A minibinder against a DNA breaking-rejoining protein

An arginine stands in a loop beside the strands of this binding site, a long, positively charged side chain among neighbors that include several small alanines and threonines. It belongs to the target, a DNA breaking-rejoining protein from Alphaproteobacteria, and the binder is a minibinder of 72 residues. All structures and binding effects here come from computation and still await testing in the laboratory.

Target sequence: MKARSERRAATGRLRSRPAAILCACLALSLPGPAPAQERAAIRFATGANSATVADALNGRDYRDYVLVARQGQTLSFTLEATGGDGHGSVYANVLPPGSDGVAILVGSSLPDGNGSVVLPESGDYVLRVYLMGNDRDAAKTVEYVLEPRIE

Starting binder sequence: MKKLEKILQALKKDPGIVNIYELDKNGKLTAYSEDGKIYIETKNGEYSVDLDKIKTVDDLKKAFEEAKEELQ

The two are predicted to dock like this:
């Protein structure tokens, strides 16, 4: 039995993060006409109110990250392009619970692409990350780091 | 600027977590730090290393490479 790097009781390494947002992603996998992206859960360290996501997008694809939050909390994020063959035209929107794309914060209208918004209701919010301009239209790949924070 | 620098900075917060996605490869991982260790999770398991052994970006890169080799 090895405690350091083996597959003991796998549940032991979960650190009891029953945020349950991991399970919700399956229910949102729709067969619709658009190439709907699977919604990704963001894991937070125990006791942390922020996380780091390293990901990439190509062209007209988008990536949805689900965050469970309560009314009155502030959702903020930083977003920085870190590579790829594009020009770093990557942005994120905040979608309120139940939205099909209508945002309460539009990242492409922000001066530096980083955002903050006080949340008007409790529920499952979505940070939708996407490309614009030539990166979108010419199918470039942009790597990025997204750092959401909920306080 | 560099992705690995940002990942290392996040892990040094201890506890820290980085959700690492790649477009279409075996390189999907989650890395997190807790109690002085870095844990690197793949679909095939988990690899750990002491945080105090990870001083530079090259140390982190080697740890990710070792994790991928161990957990194939």
């Amino acid at each position: 039995m090895k405690a350091r790097s083996e597959r003991r009781a796998a549940t032991g390494r979960l650190r009891s993060r029953p945020a349950a947002i991991l399970c919700a992603c399956l229910a949102l996998s729709l067969p619709g006409p658009a190439p709907a992206q699977e919604r990704a859960a963001i894991r937070f360290a125990t006791g942390a109110n922020s996380a780091t996501v390293a990901d990439a997008l190509n062209g007209r694809d988008y990536r949805d990250y689900v965050l469970v939050a309560r009314q009155g909390q502030t959702l903020s994020f930083t977003l920085e392009a870190t590579g790829g063959d594009g020009h770093g035209s990557v942005y994120a929107n905040v979608l309120p619970p139940g939205s099909d794309g209508v945002a309460i914060l539009v990242g492409s209208s922000l001066p530096d692409g980083n955002g903050s918004v006080v949340l008007p209701e409790s529920g499952d919010y979505v940070l939708r990350v996407y490309l614009m301009g030539n990166d979108r239209d010419a199918a470039k790949t942009v790597e990025y780091v997204l750092e959401p924070r909920i306080e | 600027m560099k992705k690995l620098e940002k990942i290392l900075q996040a892990l040094k917060k201890d506890p820290g977590i980085v959700n690492i996605y790649e477009l279409d490869k075996n390189g999907k991982l989650t890395a997190y730090s807790e109690d002085g260790k870095i844990y690197i999770e793949t679909k095939n398991g988990e690899y750990s290393v002491d945080l105090d052994k990870i001083k530079t970006v090259d140390d982190l890169k080697k740890a990710f490479e070792e994790a991928k080799e161990e957990l194939q």

That arginine is the target's R43, and it forms a salt bridge with the binder's E41. The binder's first strand runs along target residues T52 to A54, pairing backbone to backbone through N19 and Y21, while its first helix lies over the target's T52, A54, E80 and V145. Each design adds binder substitutions to the running best, initially the starting sequence, and is compared with it.

K6Q is predicted to weaken binding. The binder's lysine, in the first helix, lies against the target's E80 and V145 and makes a salt bridge with E80. Glutamine is polar but uncharged, so it cannot keep that bridge, a plausible reason why the model finds no reliable placement for this design.

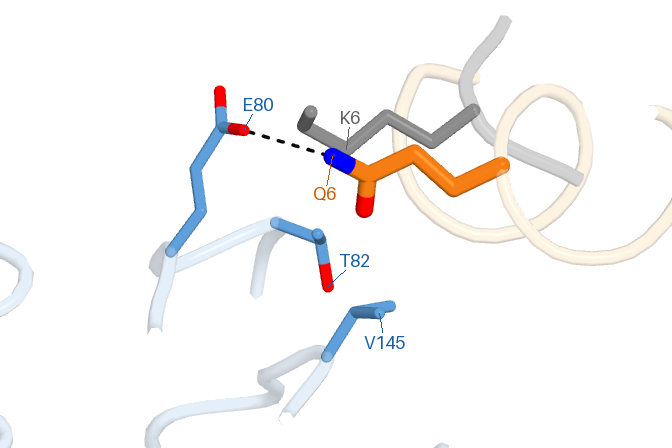
K6Q beside target E80, T82 and V145, with the old side chain in gray, the new one in orange and target residues in blue. Each close-up shows one of several predicted models, with close polar atoms joined by dashes; a bond that most other predictions lack is treated as absent in the text.

With E70F, predicted binding is essentially unchanged. The glutamate, in the binder's second helix, only grazes the target's R7, and phenylalanine finds no lasting partner, although the binder shifts. A large hydrophobic group offers little without a surface to cover.

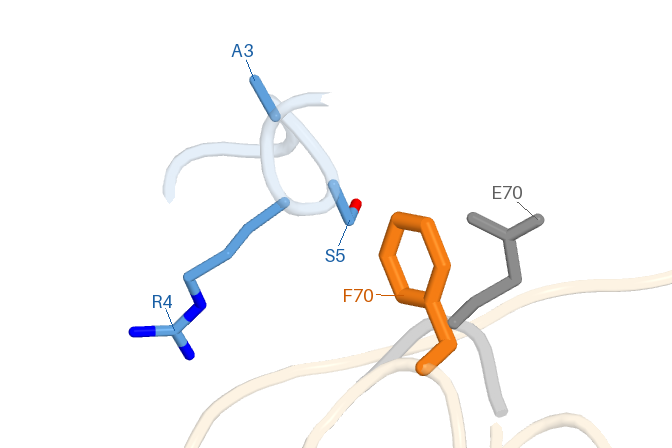
E70F with target A3, R4 and S5.

Predicted affinity is lower for L23V+E41Q+E46R, which has no dependable bound arrangement. In the binder, loop residue L23 rests on target A56, while strand residues E41 and E46 pair with target R43 and R13. Both negative charges disappear and one becomes positive, which may suit these arginines poorly, but the substitutions cannot be judged separately.

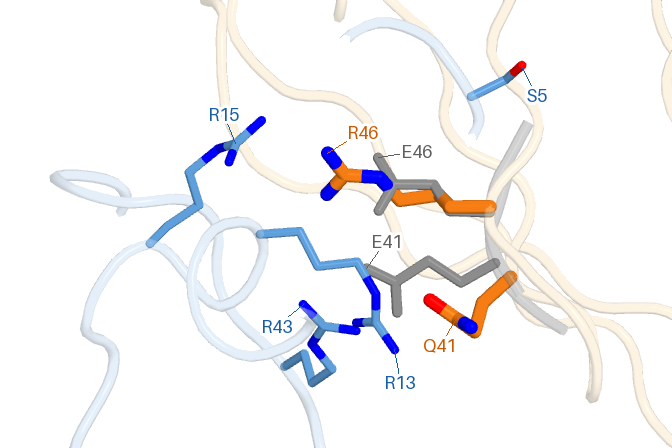
E46R and E41Q overlaid on the earlier pose, with target R13, R15 and R43.

P15F+I17K+Y21G is less likely to bind, by the model. The binder's P15 touches target A45, I17 covers target R43, F44 and A45, and Y21 lies across target A40, V53, D55 and Y65. Glycine removes that ring and favors strands poorly, while lysine brings positive charge toward R43. Either could help explain why no clear pose emerges.

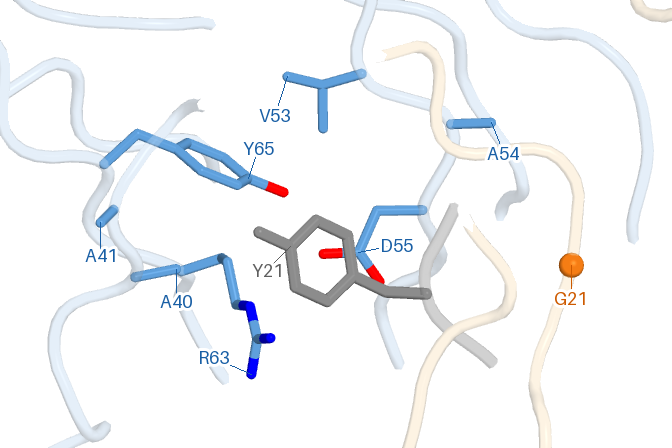
Y21G overlaid on the earlier pose, with target A40, V53, D55 and Y65.

N19E+E41D+E46S is computed to be unfavorable. The side chain of binder N19 hydrogen-bonds to the target backbone at R43 and T52. An amide can donate hydrogen bonds, whereas a charged glutamate only accepts them. The design also shortens one arginine-facing acid and removes another, so its uncertain placement has several possible causes.

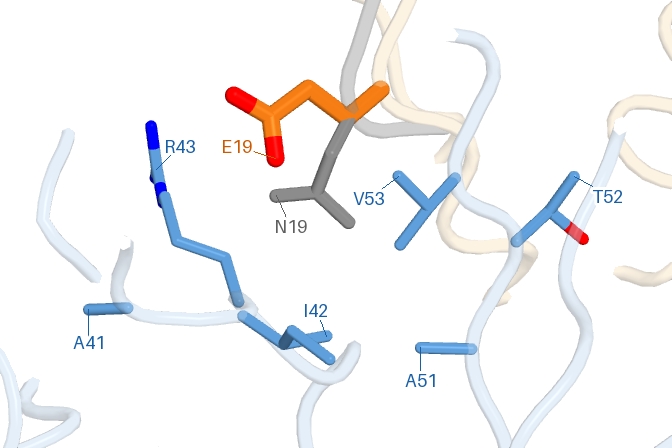
N19E overlaid on the earlier pose, with target I42, R43 and T52.

P15V alone reduces predicted binding, and the model cannot settle on a complex. Valine could in principle cover the target's A45 as proline does, so the contact explains little. Proline's ring restricts the backbone and may shape the binder loop leading into the first strand.

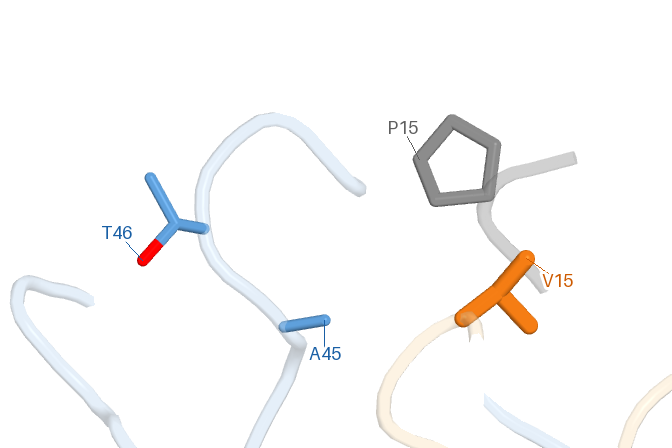
P15V with target A45 and T46.

L71I leaves predicted affinity about where it was. The pose moves, but neither side chain, in the binder's second helix, keeps in touch with the target.

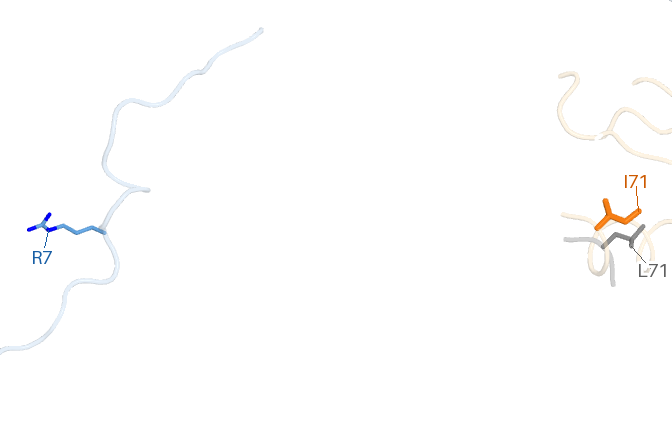
L71I with target R7.

E41D is computed to be roughly neutral. Aspartate retains the charge that pairs with the target's R43, on a shorter side chain. The modelled placement is unreliable, however, so we cannot say that the salt bridge survives, and the starting sequence remains the running best.

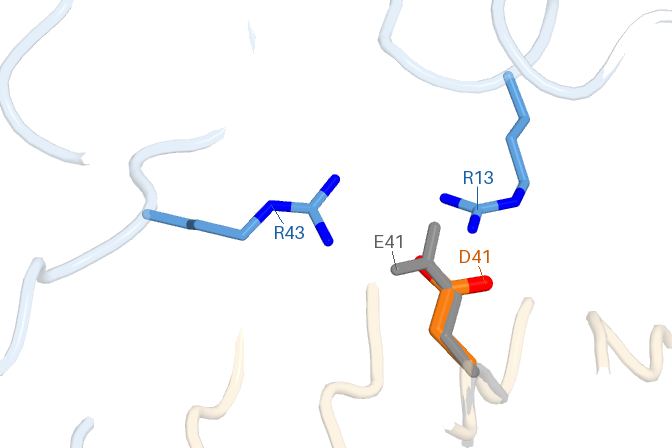
E41D overlaid on the earlier pose, with target R13 and R43.

For P15V+E34L+Y47S, predicted binding is reduced, with no convincing pose. Leucine cannot keep the salt bridge from binder E34 to target R15, and serine replaces a binder tyrosine that just brushes target S5. Since P15V is unfavorable by itself, this design says little about the other two.

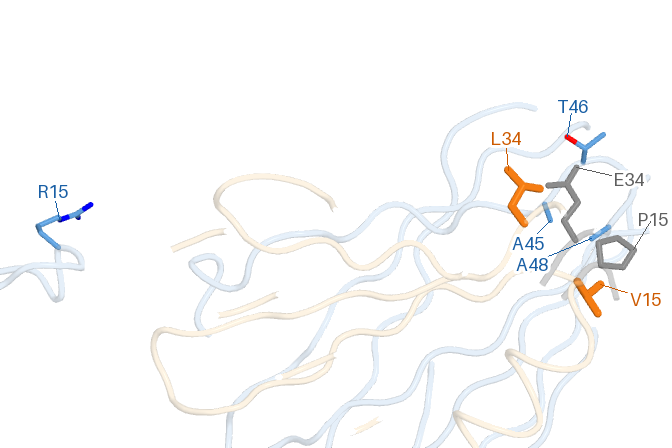
P15V and E34L with target R15, A45 and T46.

K6E is predicted to weaken binding and leaves the binder's position unresolved. It places an acid where lysine paired with the target's acidic E80. Since both neutralizing and reversing the charge fare poorly, the likely preference here is for a positive side chain.

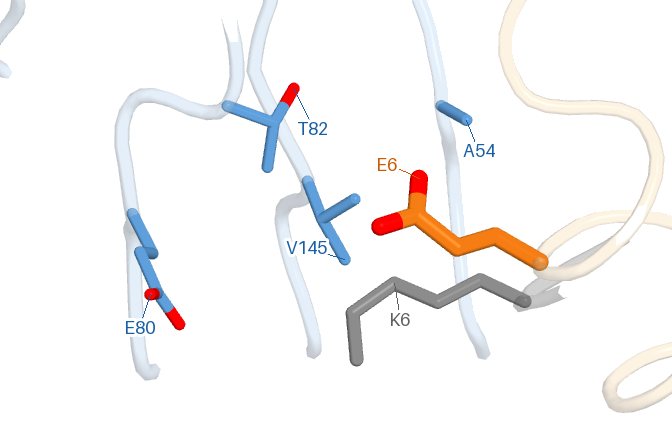
K6E with target E80, T82 and V145.

With K3H, predicted affinity is much higher. The lysine, early in the binder's first helix, touches only target A54. Histidine keeps that contact, reaches target T82, E143 and Y144, and hydrogen-bonds to T82, with a backbone-to-backbone bond there as well. Its compact, polar ring may anchor this end of the helix better than a flexible lysine. As the binder shifts, its E22 meets target D55, while its I17 leaves target F44 and its L23 leaves target A56. K3H is carried forward in the new running best.

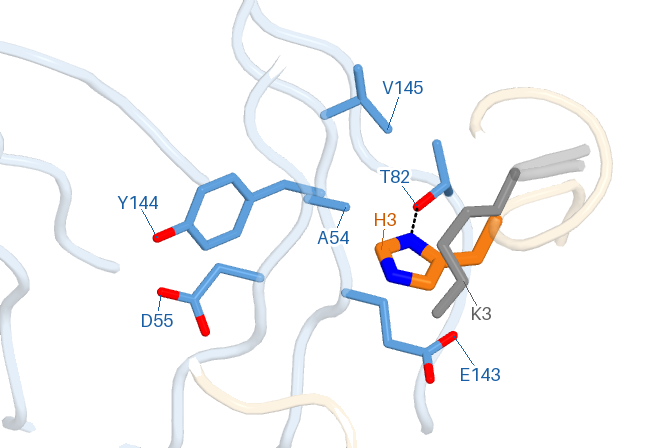
K3H with target A54, T82, E143 and Y144.

N19D+E41L+S48Y is far less likely to bind, by the model, and yields no trustworthy pose. Aspartate lacks the donor group that binder N19 can offer the target backbone, and leucine cannot form a salt bridge with target R43. Binder S48 has no regular partner to lose. The first two changes are the natural suspects, though neither is isolated.

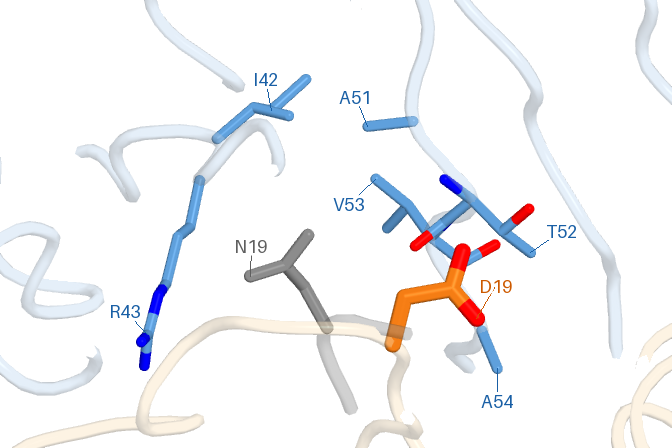
N19D overlaid on the earlier pose, with target R43, T52 and A54.

N19Q lowers predicted affinity. The strand pairing with target T52 and A54 survives, but the longer amide now bonds to the target backbone at A41 and R43, instead of R43 and T52. The binder shifts, and its Y21 loses its own hydrogen bond to A41. The two side chains may be competing for one partner.

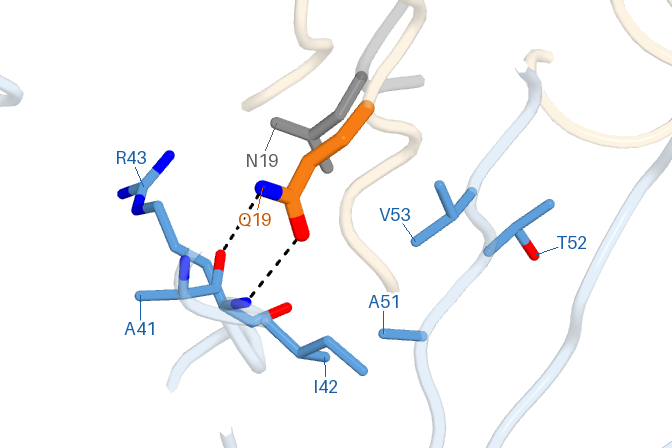
N19Q with target A41, R43 and T52.

A10N+T30D+Y47D is computed to be strongly unfavorable. The binder's A10 is a small helix residue set against target T52, where asparagine may be too bulky. Binder T30 only skims target R43 and Y47 has no stable contact, but aspartate is a poor strand former and could unsettle both positions. With no reliable pose, these remain guesses.

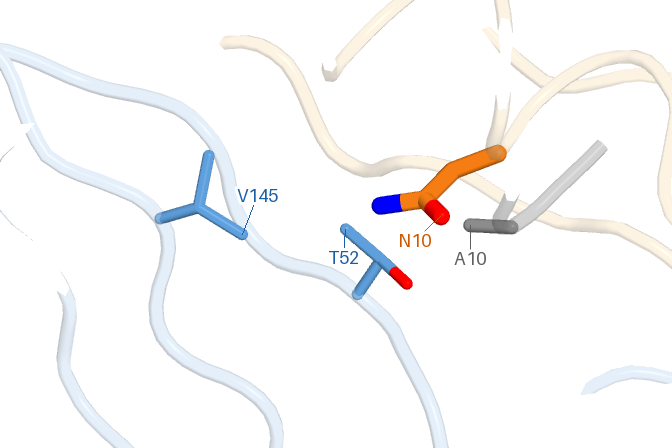
A10N with target T52 and V145.

Predicted binding is greatly reduced by K2I+I17H+L71K. In the shifted complex, binder I2 rests on target T82 and binder K71 has only a glancing contact. Binder H17 keeps target A45, trades R43 for A48 and pairs with the T52 backbone. Elsewhere, binder K6 moves from target V145 to T82, binder E22 leaves target D55, and binder K13 gains a salt bridge to target E147. New contacts evidently need not mean a better fit, and these do not single out a cause.

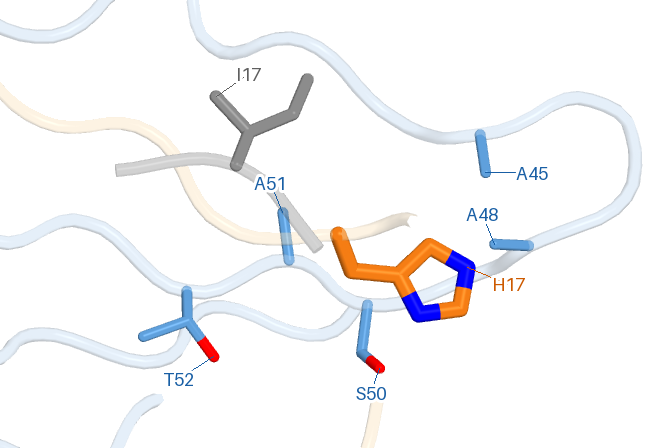
I17H with target A45, A48 and T52, the old binder overlaid on the new pose.

E41Q on its own is predicted to weaken binding. The salt bridge to target R43 gives way to faint contact with R43 and L26. In the altered pose, binder N19 loses its side-chain bond to target T52 and binder E22 leaves target D55. Since aspartate was roughly neutral, albeit in the starting binder and with an uncertain pose, charge probably matters more than length here.

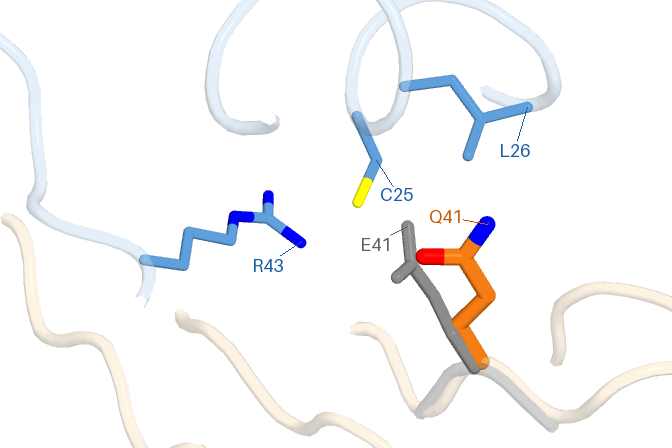
E41Q with target L26 and R43, the old binder overlaid on the new pose.

Y21F makes predicted affinity much lower. The binder's ring still covers target A40, V53, D55 and Y65, and the backbone still pairs with A54. What disappears is the hydroxyl and its hydrogen bond to the target's A41 backbone, and the pose shifts. The likely lesson is that this stretch of backbone needs a polar partner.

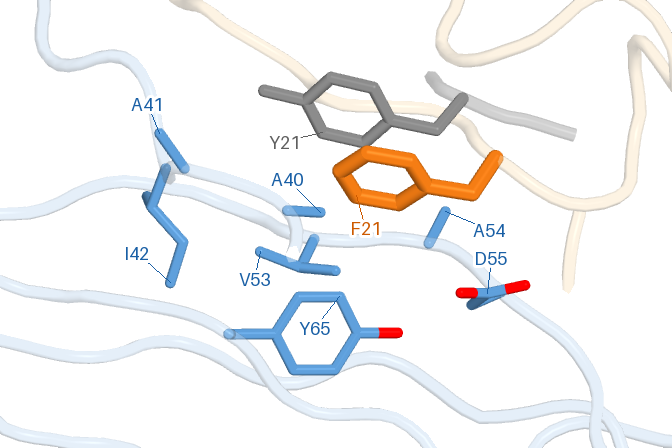
Y21F with target A40, A41, V53, D55 and Y65.

With N19Q+E22N+Y32F, predicted binding is improved. Binder Q19 again bonds to the target backbone at A41 and R43. Binder N22 hydrogen-bonds to target D55, replacing an acid that sat beside another acid, and binder F32 gives up the tyrosine's contact with target R43. In the new pose, binder I17 regains target F44 and pairs with the T52 backbone, and binder I20 meets target A54, while binder H3 loses A54 and its hydrogen bonds to T82. N19Q alone was unfavorable, so its companions appear to matter. Relief of charge repulsion by E22N is plausible but untested in isolation. All three substitutions join the running best.

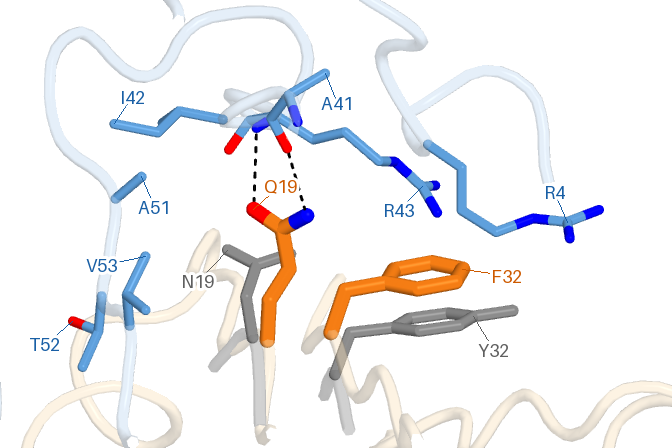
N19Q and Y32F with target A41, R43 and T52.

Q19D+F32L+E34D is predicted to weaken binding severely, leaving no well-defined complex. Binder F32 and E34 have no persistent target contacts at this stage, so suspicion falls on the loss of the Q19 amide, although effects on the binder's fold are possible. Every design with an acid at position 19 fares poorly, but each carries other substitutions too.

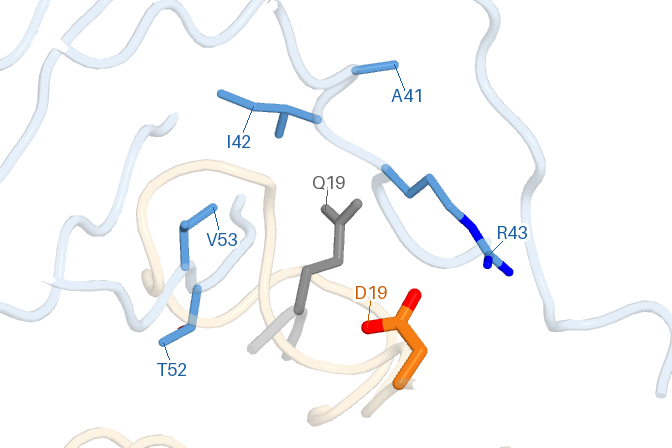
Q19D overlaid on the earlier pose, with target A41, R43 and T52.

The best design overall is K3H+N19Q+E22N+Y32F. Its interface is modelled with confidence, and its predicted affinity is far higher than that of the starting binder.

Final binder sequence: MKHLEKILQALKKDPGIVQIYNLDKNGKLTAFSEDGKIYIETKNGEYSVDLDKIKTVDDLKKAFEEAKEELQ

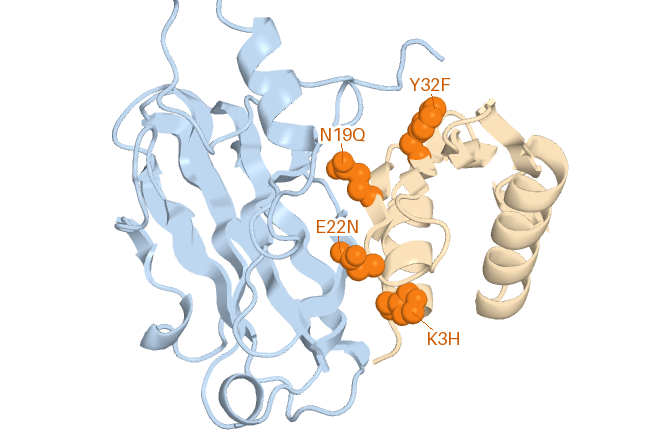
The whole final complex, with the target in pale blue, the binder in pale orange and side chains that differ from the start as orange spheres.

For this target, the predictions favor a binder strand, residues 17 to 21, that pairs with the target backbone at T52 and A54. Along it they favor isoleucine at 17 against the target's R43 to A45 loop, an amide at 19, and tyrosine at 21 over target V53 and Y65. The target's A41 backbone seems to want a hydrogen-bond partner, supplied first by binder Y21 and finally by Q19. That glutamine is favored only in company with N22, which faces target D55, and F32.

Around the strand, the predictions favor histidine at binder position 3 near target T82, a positive side chain at 6 for target E80, a negative one at 41 for target R43, and proline at 15. They argue against removing either charge or the tyrosine hydroxyl and, less firmly, against an acid at 19 or a larger residue at 10. The substitutions tried alone in the binder's second helix, which hardly meets the target, offer no predicted gain.